The target is an IrrE N-terminal-like domain-containing protein from Bacillaceae.

Target sequence: MRDYHTTTLEDWVTNFYKRLHIMHPKQIKEDEIAQKLYIFIHRKPLPSSFQVIGRYQGITVDSRASIQEQKEMFFHELCHILRHAGRQGRMPAAFRDLQEWDARNFVRYAAIPHHHLRYINFDQVNLSEHIADLFDVSVQLASERIQQIETRARLLAK

Starting minibinder, 72 residues in three helices: GIDLEKLTINELVTQLELAHKEKGRTPEDFADNIHDISMEVKAEAKPSDTSYDIDQATIAKLIASIREVRAQ

This is the structural model for those sequences.
Amino acid sequence: MRDYHTTTLEDWVTNFYKRLHIMHPKQIKEDEIAQKLYIFIHRKPLPSSFQVIGRYQGITVDSRASIQEQKEMFFHELCHILRHAGRQGRMPAAFRDLQEWDARNFVRYAAIPHHHLRYINFDQVNLSEHIADLFDVSVQLASERIQQIETRARLLAK
Amino acid sequence: GIDLEKLTINELVTQLELAHKEKGRTPEDFADNIHDISMEVKAEAKPSDTSYDIDQATIAKLIASIREVRAQ
């Protein structure tokens, strides 16, 4: 396994998953996470979004996309619910861009979390496909996570 | 006998959920109703609307939906 020093966001995800008893990649299922958090999932042929009205919390994922992409959309919107207070539309553009950047990082860490990297065979010939299958995510997201892991492992080795 | 106009948003969400349950509807029916309310508020919102304006529009639609469901 590539060894590296985790970010604060990665540690947050690890603790979040431990509280939810998510200890294996195959347990990272959006329907079960949503149920534990009292979040309704809507699968509709619409762009992804989230809804917070009082105690009600909902996430819409685009049913036209692959199941893997819908999972990634879930984590994107989940980040906004958990970390951004749901007021993105009334902010300066630069602040909205920062929140979207945070959400993109959150998706990578939540879908392929640091404390589950031990299940990855890093010697696998088609590593991105191996990770995509293990974590049930797109090959694109798996490739992004590999790049991120390798960059951070290089920094730690100094 | 509940005066819906005196309720908080949280209490109105609860009343809408109860209204759907009273009519034998599913949790998904309630969630779809909330989803539609959210979309309508967004579509009708003006750039000048404050958070208070958005909350008032949401409250109005929650009350209307509760009354509509209970009248069925």

The site lies mostly on the target's strands, where Phe40, Ile53 and Tyr56 offer hydrophobic surface beside polar His42, Lys44, Gln51 and Thr60. Its loops add Arg55, Arg87 and Arg90. All structures and outcomes here are computed, with no binding measurements behind them. Each candidate is built on and compared with the baseline, the best design so far.

## Candidate 1

Does the A31S, I37R candidate bind more tightly than the starting design? No, it is predicted to bind far less tightly. Binder Ala31 rests on target Phe40 and Tyr56, while binder Ile37 grazes target Ile53. Both swaps put polar groups near hydrophobic surface, which may explain why no reliable binding mode emerges.

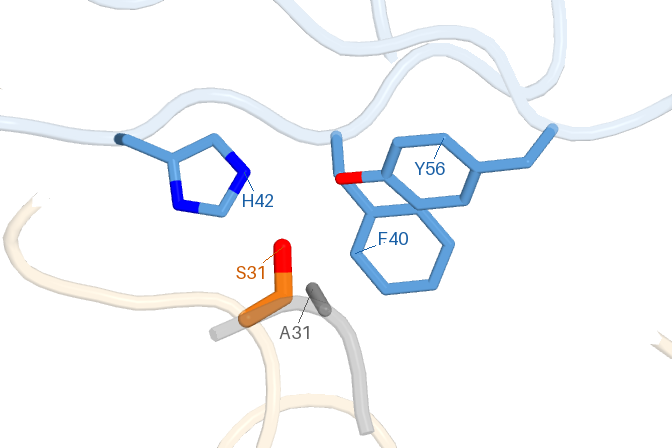
A31S overlaid on the earlier pose near target Phe40, His42 and Tyr56, with the old side chain gray, the new orange and target residues blue. Each close-up shows one of several predicted models, with close polar atoms joined by dashes; the discussion ignores those that don't recur across predictions.

## Candidate 2

Do I9F, T14W, E17W and H35W gain or lose affinity? They lose a great deal of predicted affinity. In the baseline, Thr14 hydrogen-bonds to target Arg55, and binder Glu17 pairs with that arginine's charge. Removing both partners, while adding bulk against target Ile53 and His42, may be why the binder cannot be placed with confidence.

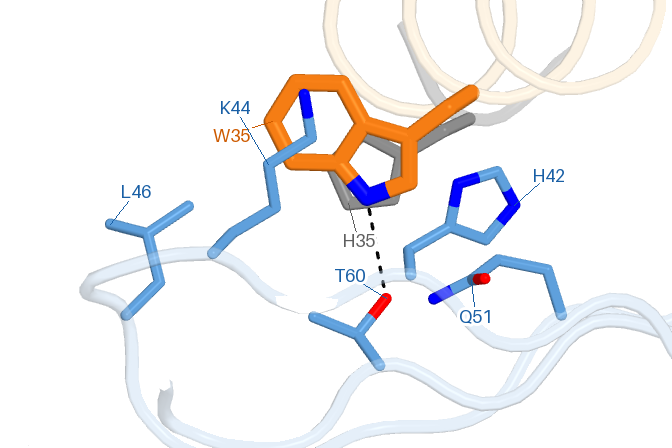
H35W beside target His42, Lys44, Leu46, Gln51 and Thr60.

## Candidate 3

Do N10D, D32N, I34Y and H35L damage binding? They do; modelled binding suffers badly, leaving no dependable complex. The binder gives up the Asp32 charge that pairs with target Lys44, and its new Leu35 cannot copy histidine's hydrogen bond to target Thr60. Either loss could matter, as could the other swaps.

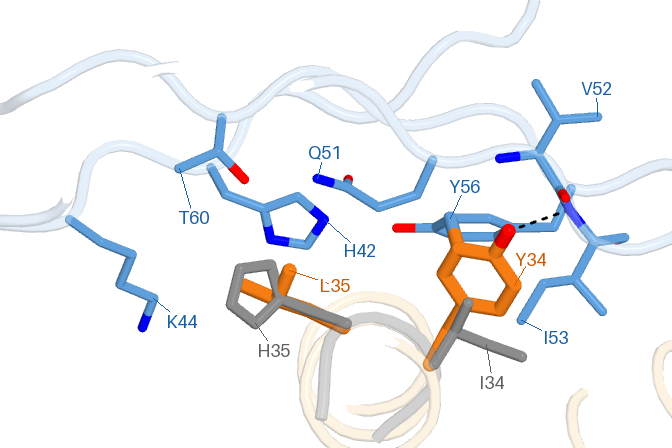
H35L and I34Y near target His42, Lys44, Ile53, Tyr56 and Thr60.

## Candidate 4

Would the A31M, I34Y candidate outcompete the baseline? No, it is expected to lose heavily, and its placement is uncertain. Binder Ala31 and Ile34 together cover target Phe40, Ile53 and Tyr56. Both replacements suit hydrophobic surface chemically, so their extra size is a likelier problem.

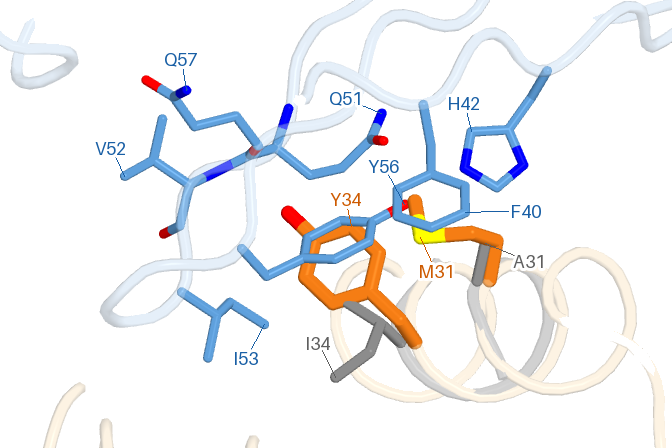
A31M and I34Y overlaid on the earlier pose near target Phe40, Ile53 and Tyr56.

## Candidate 5

Do N10E, T14W, A31N and I37K tighten binding? No, computed binding is much weaker, with no convincing fit. Binder Asn10 normally hydrogen-bonds to the backbone of target Arg55, and glutamate lacks its amide donor. The other swaps disturb contacts with target Arg55 and the hydrophobic patch, so the cause stays open.

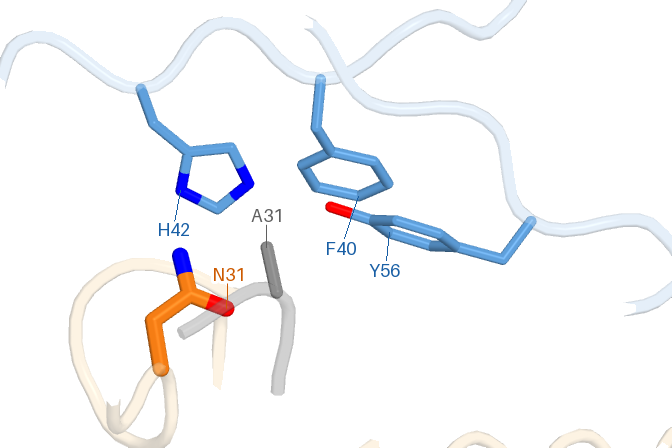
A31N overlaid on the earlier pose near target Phe40, His42 and Tyr56.

## Candidate 6

Does the T14W, L62M candidate gain or lose affinity? It loses predicted affinity. Binder Trp14 makes no lasting contact in place of threonine's hydrogen bond to target Arg55. Binder Met62 only brushes target Ile53, as leucine does, so the missing bond seems the better explanation.

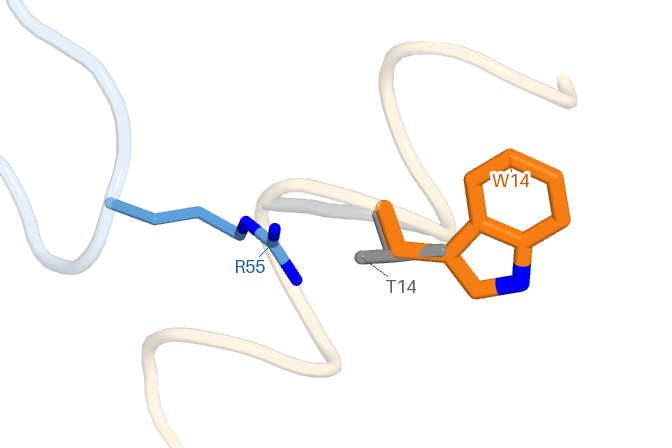
T14W beside target Arg55.

## Candidate 7

Do A31L, D32S, I34T and S38A harm binding? Yes, predicted binding suffers severely, and no trustworthy pose remains. Binder Asp32 engages target His42 and Lys44, but serine is shorter and uncharged. Bulkier Leu31 and more polar Thr34 may also spoil the binder's fit against target Tyr56.

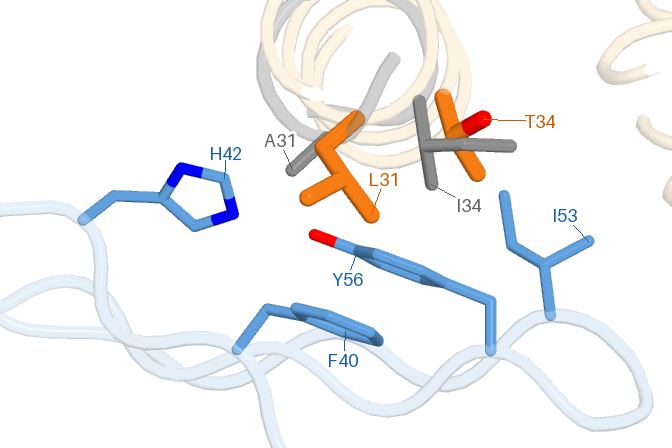
A31L and I34T near target Phe40, His42, Ile53 and Tyr56.

## Candidate 8

Would the P27K, I34M candidate outcompete the baseline? Yes, the prediction is that it would. Binder Met34 keeps isoleucine's contacts with target Ile53 and Tyr56, while binder Lys27 has less contact with target Phe40 than proline does. Flexible, unbranched methionine may fit more comfortably, though the contacts alone don't explain the gain. Both swaps enter the baseline.

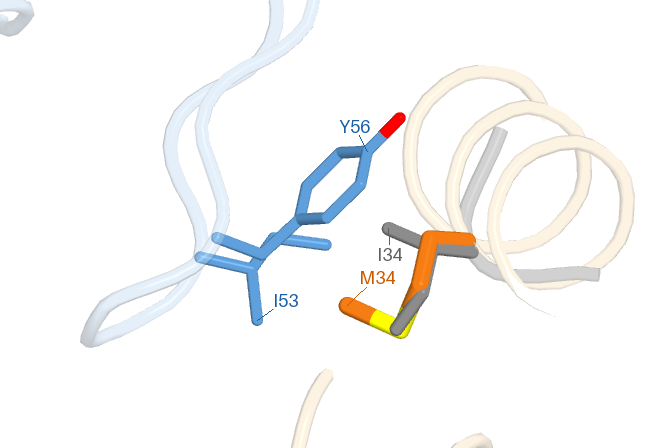
I34M beside target Ile53 and Tyr56.

## Candidate 9

Does the I9A, E17V, D32S, L62Y candidate bind more tightly than this new baseline? No, it is modelled as far weaker, without a settled position. The binder loses the acids that form salt bridges with target Arg55 and Lys44, and its Ala9 offers less surface to target Ile53. These losses plausibly add up.

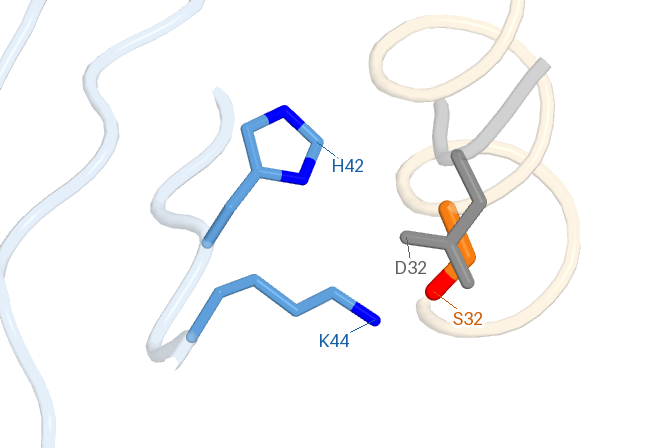
D32S beside target His42 and Lys44.

## Candidate 10

Is affinity gained or lost with I9E, N10Q, A31L and M34N? Predicted affinity falls steeply, and the complex is uncertain. Binder Ile9 and Met34 both lie against target Ile53, whose hydrocarbon side chain cannot satisfy polar groups. Burying glutamate and asparagine there would probably be costly.

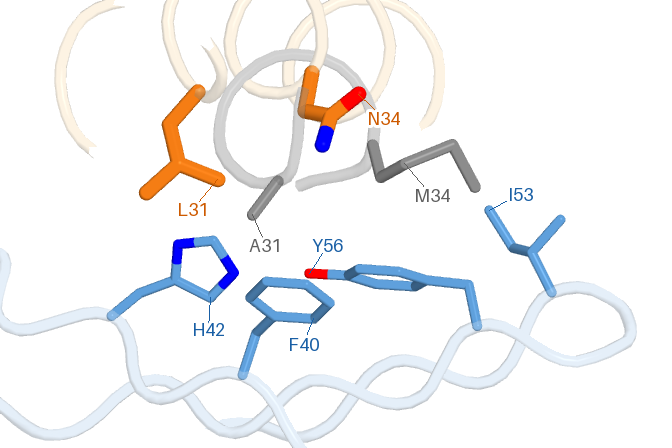
M34N and A31L overlaid on the earlier pose near target Phe40, Ile53 and Tyr56.

## Candidate 11

Do I9H, V13W, A31Y and M34I damage binding? They do; computed binding is far poorer, with no clear docking arrangement. Binder Val13 sits against target Ile53 and Arg55, and binder Ala31 against target Phe40, so large rings may crowd both spots. M34I merely restores the starting residue.

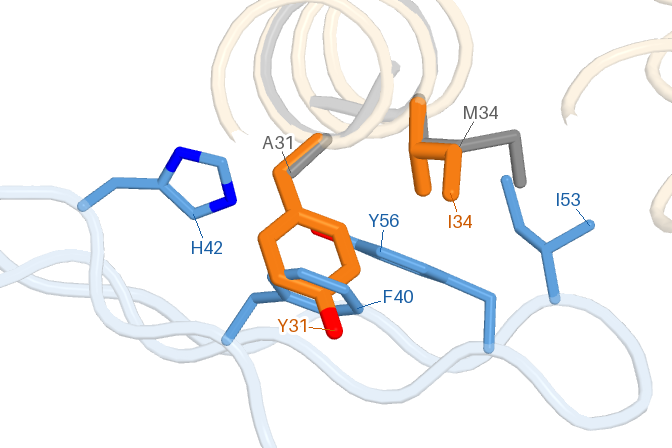
A31Y and M34I overlaid on the earlier pose near target Phe40, Ile53 and Tyr56.

## Candidate 12

Would V13F, E17R, F30M and A31N beat the baseline? No, this candidate is expected to lose by a wide margin. The binder docks differently, with its Phe13 and Arg17 meeting target Phe40 instead of Arg55. Reversing the Glu17 charge would turn a salt bridge into repulsion, perhaps encouraging the move.

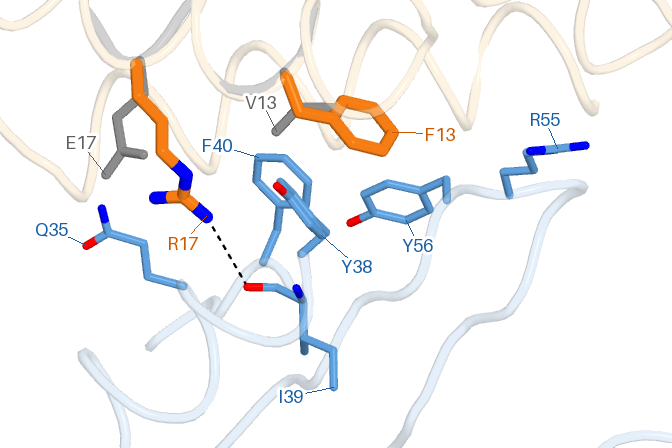
V13F and E17R near target Tyr38, Ile39, Phe40 and Arg55, with the old binder overlaid on the new pose.

## Candidate 13

Do E28Q, H35R, S38A and S51D tighten binding? Yes, predicted binding is tighter. Binder Gln28 adds a hydrogen bond to the backbone of target Ile41, and binder Asp51 forms a salt bridge with target Arg87. Binder Arg35 keeps histidine's contacts and adds packing against target Thr60, while binder Ala38, less polar than serine, meets target Ile53 as well as Gln51.

Binder Ile37 also settles onto target Ile53, although the salt bridge to target Lys44 and a hydrogen bond to target Phe50 disappear. No single swap can claim the gain, and all four join the baseline.

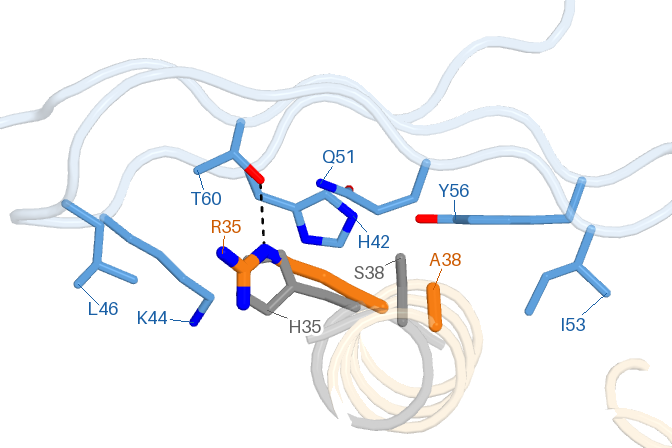
H35R and S38A near target His42, Lys44, Gln51, Ile53 and Thr60.

## Candidate 14

Does the V13Q, M34V candidate gain or lose affinity? It loses modelled affinity. Binder Gln13 gains hydrogen bonds to the target backbone, but the binder's shorter Val34 no longer reaches target Ile53, and neither does its Ile37. The new bonds apparently fail to repay the lost hydrophobic packing.

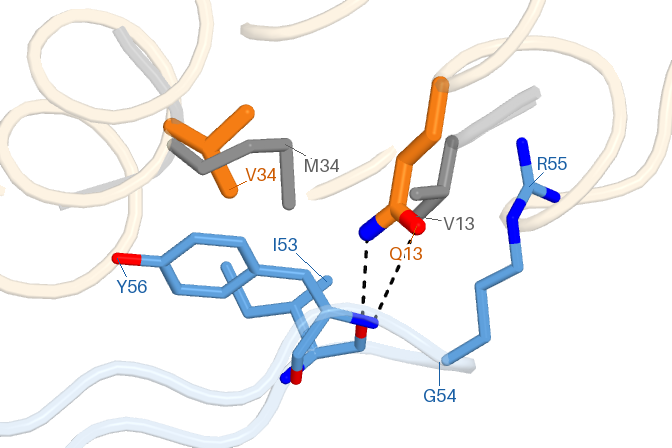
V13Q and M34V near target Ile53, Gly54, Arg55 and Tyr56.

## Candidate 15

Do Q28E, A31H, R35F and K46G hurt binding? They do; predicted binding suffers. Binder Glu28 and Phe35 still touch the target but give up hydrogen bonds to its Ile41 and Thr60. Binder His31 adds contact with target Tyr56, and the binder's Gly46 backbone bonds to target Arg90, seemingly too little to compensate.

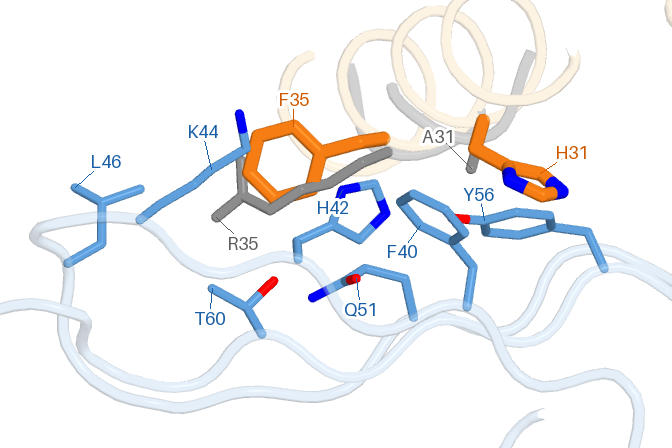
R35F and A31H near target Phe40, His42, Lys44, Tyr56 and Thr60.

## Candidate 16

Would K27Q, F30W, R35F and T58I outcompete the baseline? Plausibly not; they look evenly matched in prediction. Binder Trp30 still covers target Phe40 and Tyr56, and binder Ile58 still meets target Ile53. Hydrogen bonds to target Ile41, His42 and Thr60 vanish, perhaps offset by new packing against target Gln51 and backbone bonds to target Arg90. The baseline stays.

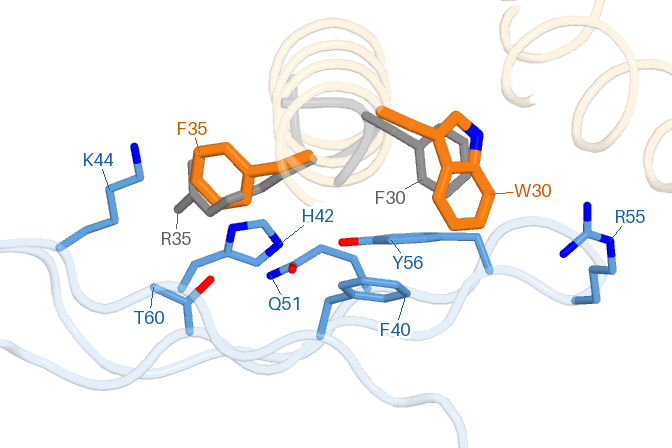
R35F and F30W near target Phe40, His42, Gln51, Tyr56 and Thr60.

## Candidate 17

Does the N10H, A31Q candidate bind more tightly? No, it is predicted to bind much less tightly. The binder shifts: its residue 10 leaves target Gly54 and Arg55 for Phe40, His42 and Tyr56, and its residue 31 moves to target Phe50. The larger side chains may not fit the original arrangement.

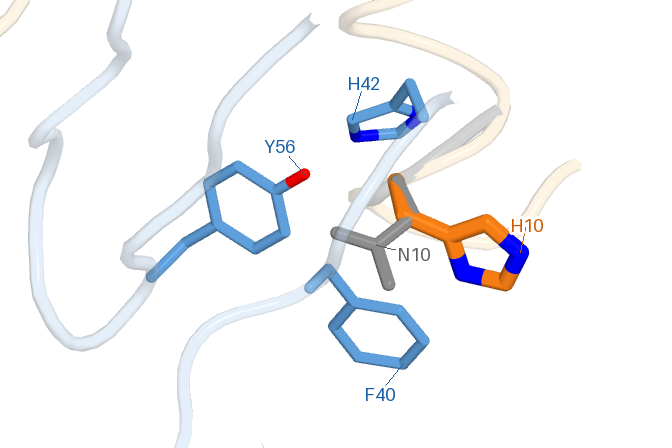
N10H near target Phe40, His42 and Tyr56, with the old binder overlaid on the new pose.

## Candidate 18

Do A31R and D51I raise or lower affinity? They lower computed affinity sharply, leaving no credible pose. Binder Arg31 brings a long, charged chain to where alanine meets target Phe40, and binder Ile51 cannot pair with target Arg87. Both could contribute.

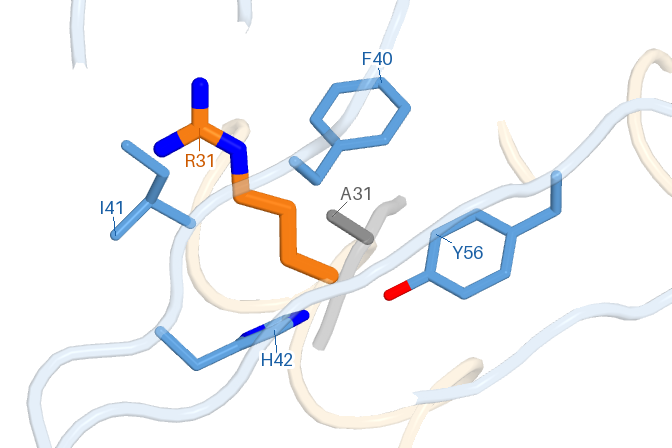
A31R near target Phe40, Ile41, His42 and Tyr56.

## Candidate 19

Do F30Y and A38L damage binding? They do; modelled binding weakens. Both residues keep their target partners, Phe40 and Tyr56 for the first, Gln51 and Ile53 for the second. However, binder Arg35 and Ile37 lose packing against target Thr60 and Ile53, respectively. Leucine may nudge the helix outward, outweighing a new salt bridge to target Arg90.

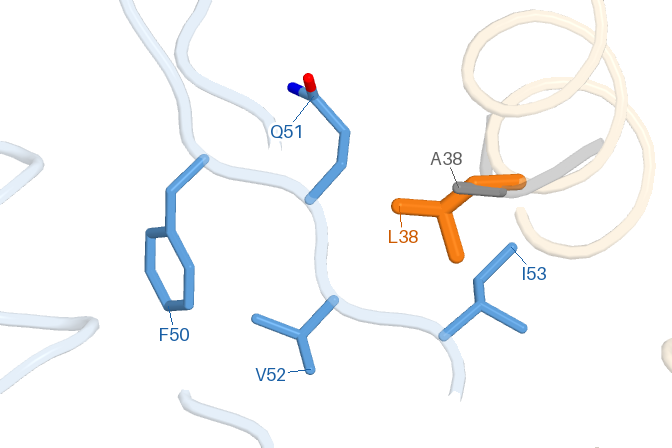
A38L near target Phe50, Gln51, Val52 and Ile53.

## What the predictions favor

Candidate 13 is the best overall and is predicted to bind far better than the start. It carries P27K, E28Q, I34M, H35R, S38A and S51D.

Final sequence: GIDLEKLTINELVTQLELAHKEKGRTKQDFADNMRDIAMEVKAEAKPSDTDYDIDQATIAKLIASIREVRAQ

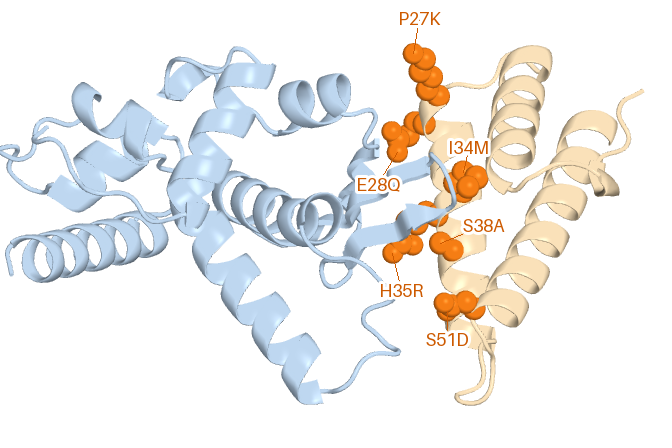
The final complex, with the target pale blue, the binder pale orange and side chains that differ from the start as orange spheres.

The predictions favor a close hydrophobic fit at the centre: binder Ile9, Val13, Met34, Ile37 and Ala38 around target Ile53, and an aromatic at binder position 30 against target Phe40 and Tyr56. Beside it, small Ala31 appears preferable. Every candidate replacing it fares worse, though always with other swaps present.

Around that centre, they favor matched polar partners. Binder Asn10, Thr14 and acidic Glu17 hold target Arg55. Binder Gln28, Asp32 and Arg35 hydrogen-bond to target Ile41, His42 and Thr60, respectively, although phenylalanine at 35 is tolerated in one combination. Binder Asp51 and Asp55 pair with target Arg87.

They disfavor added bulk at binder positions 13, 31 and 38, short or polar residues at 34, and removing the partners of the target's arginines. Because the swaps come in groups, each of these preferences remains an inference.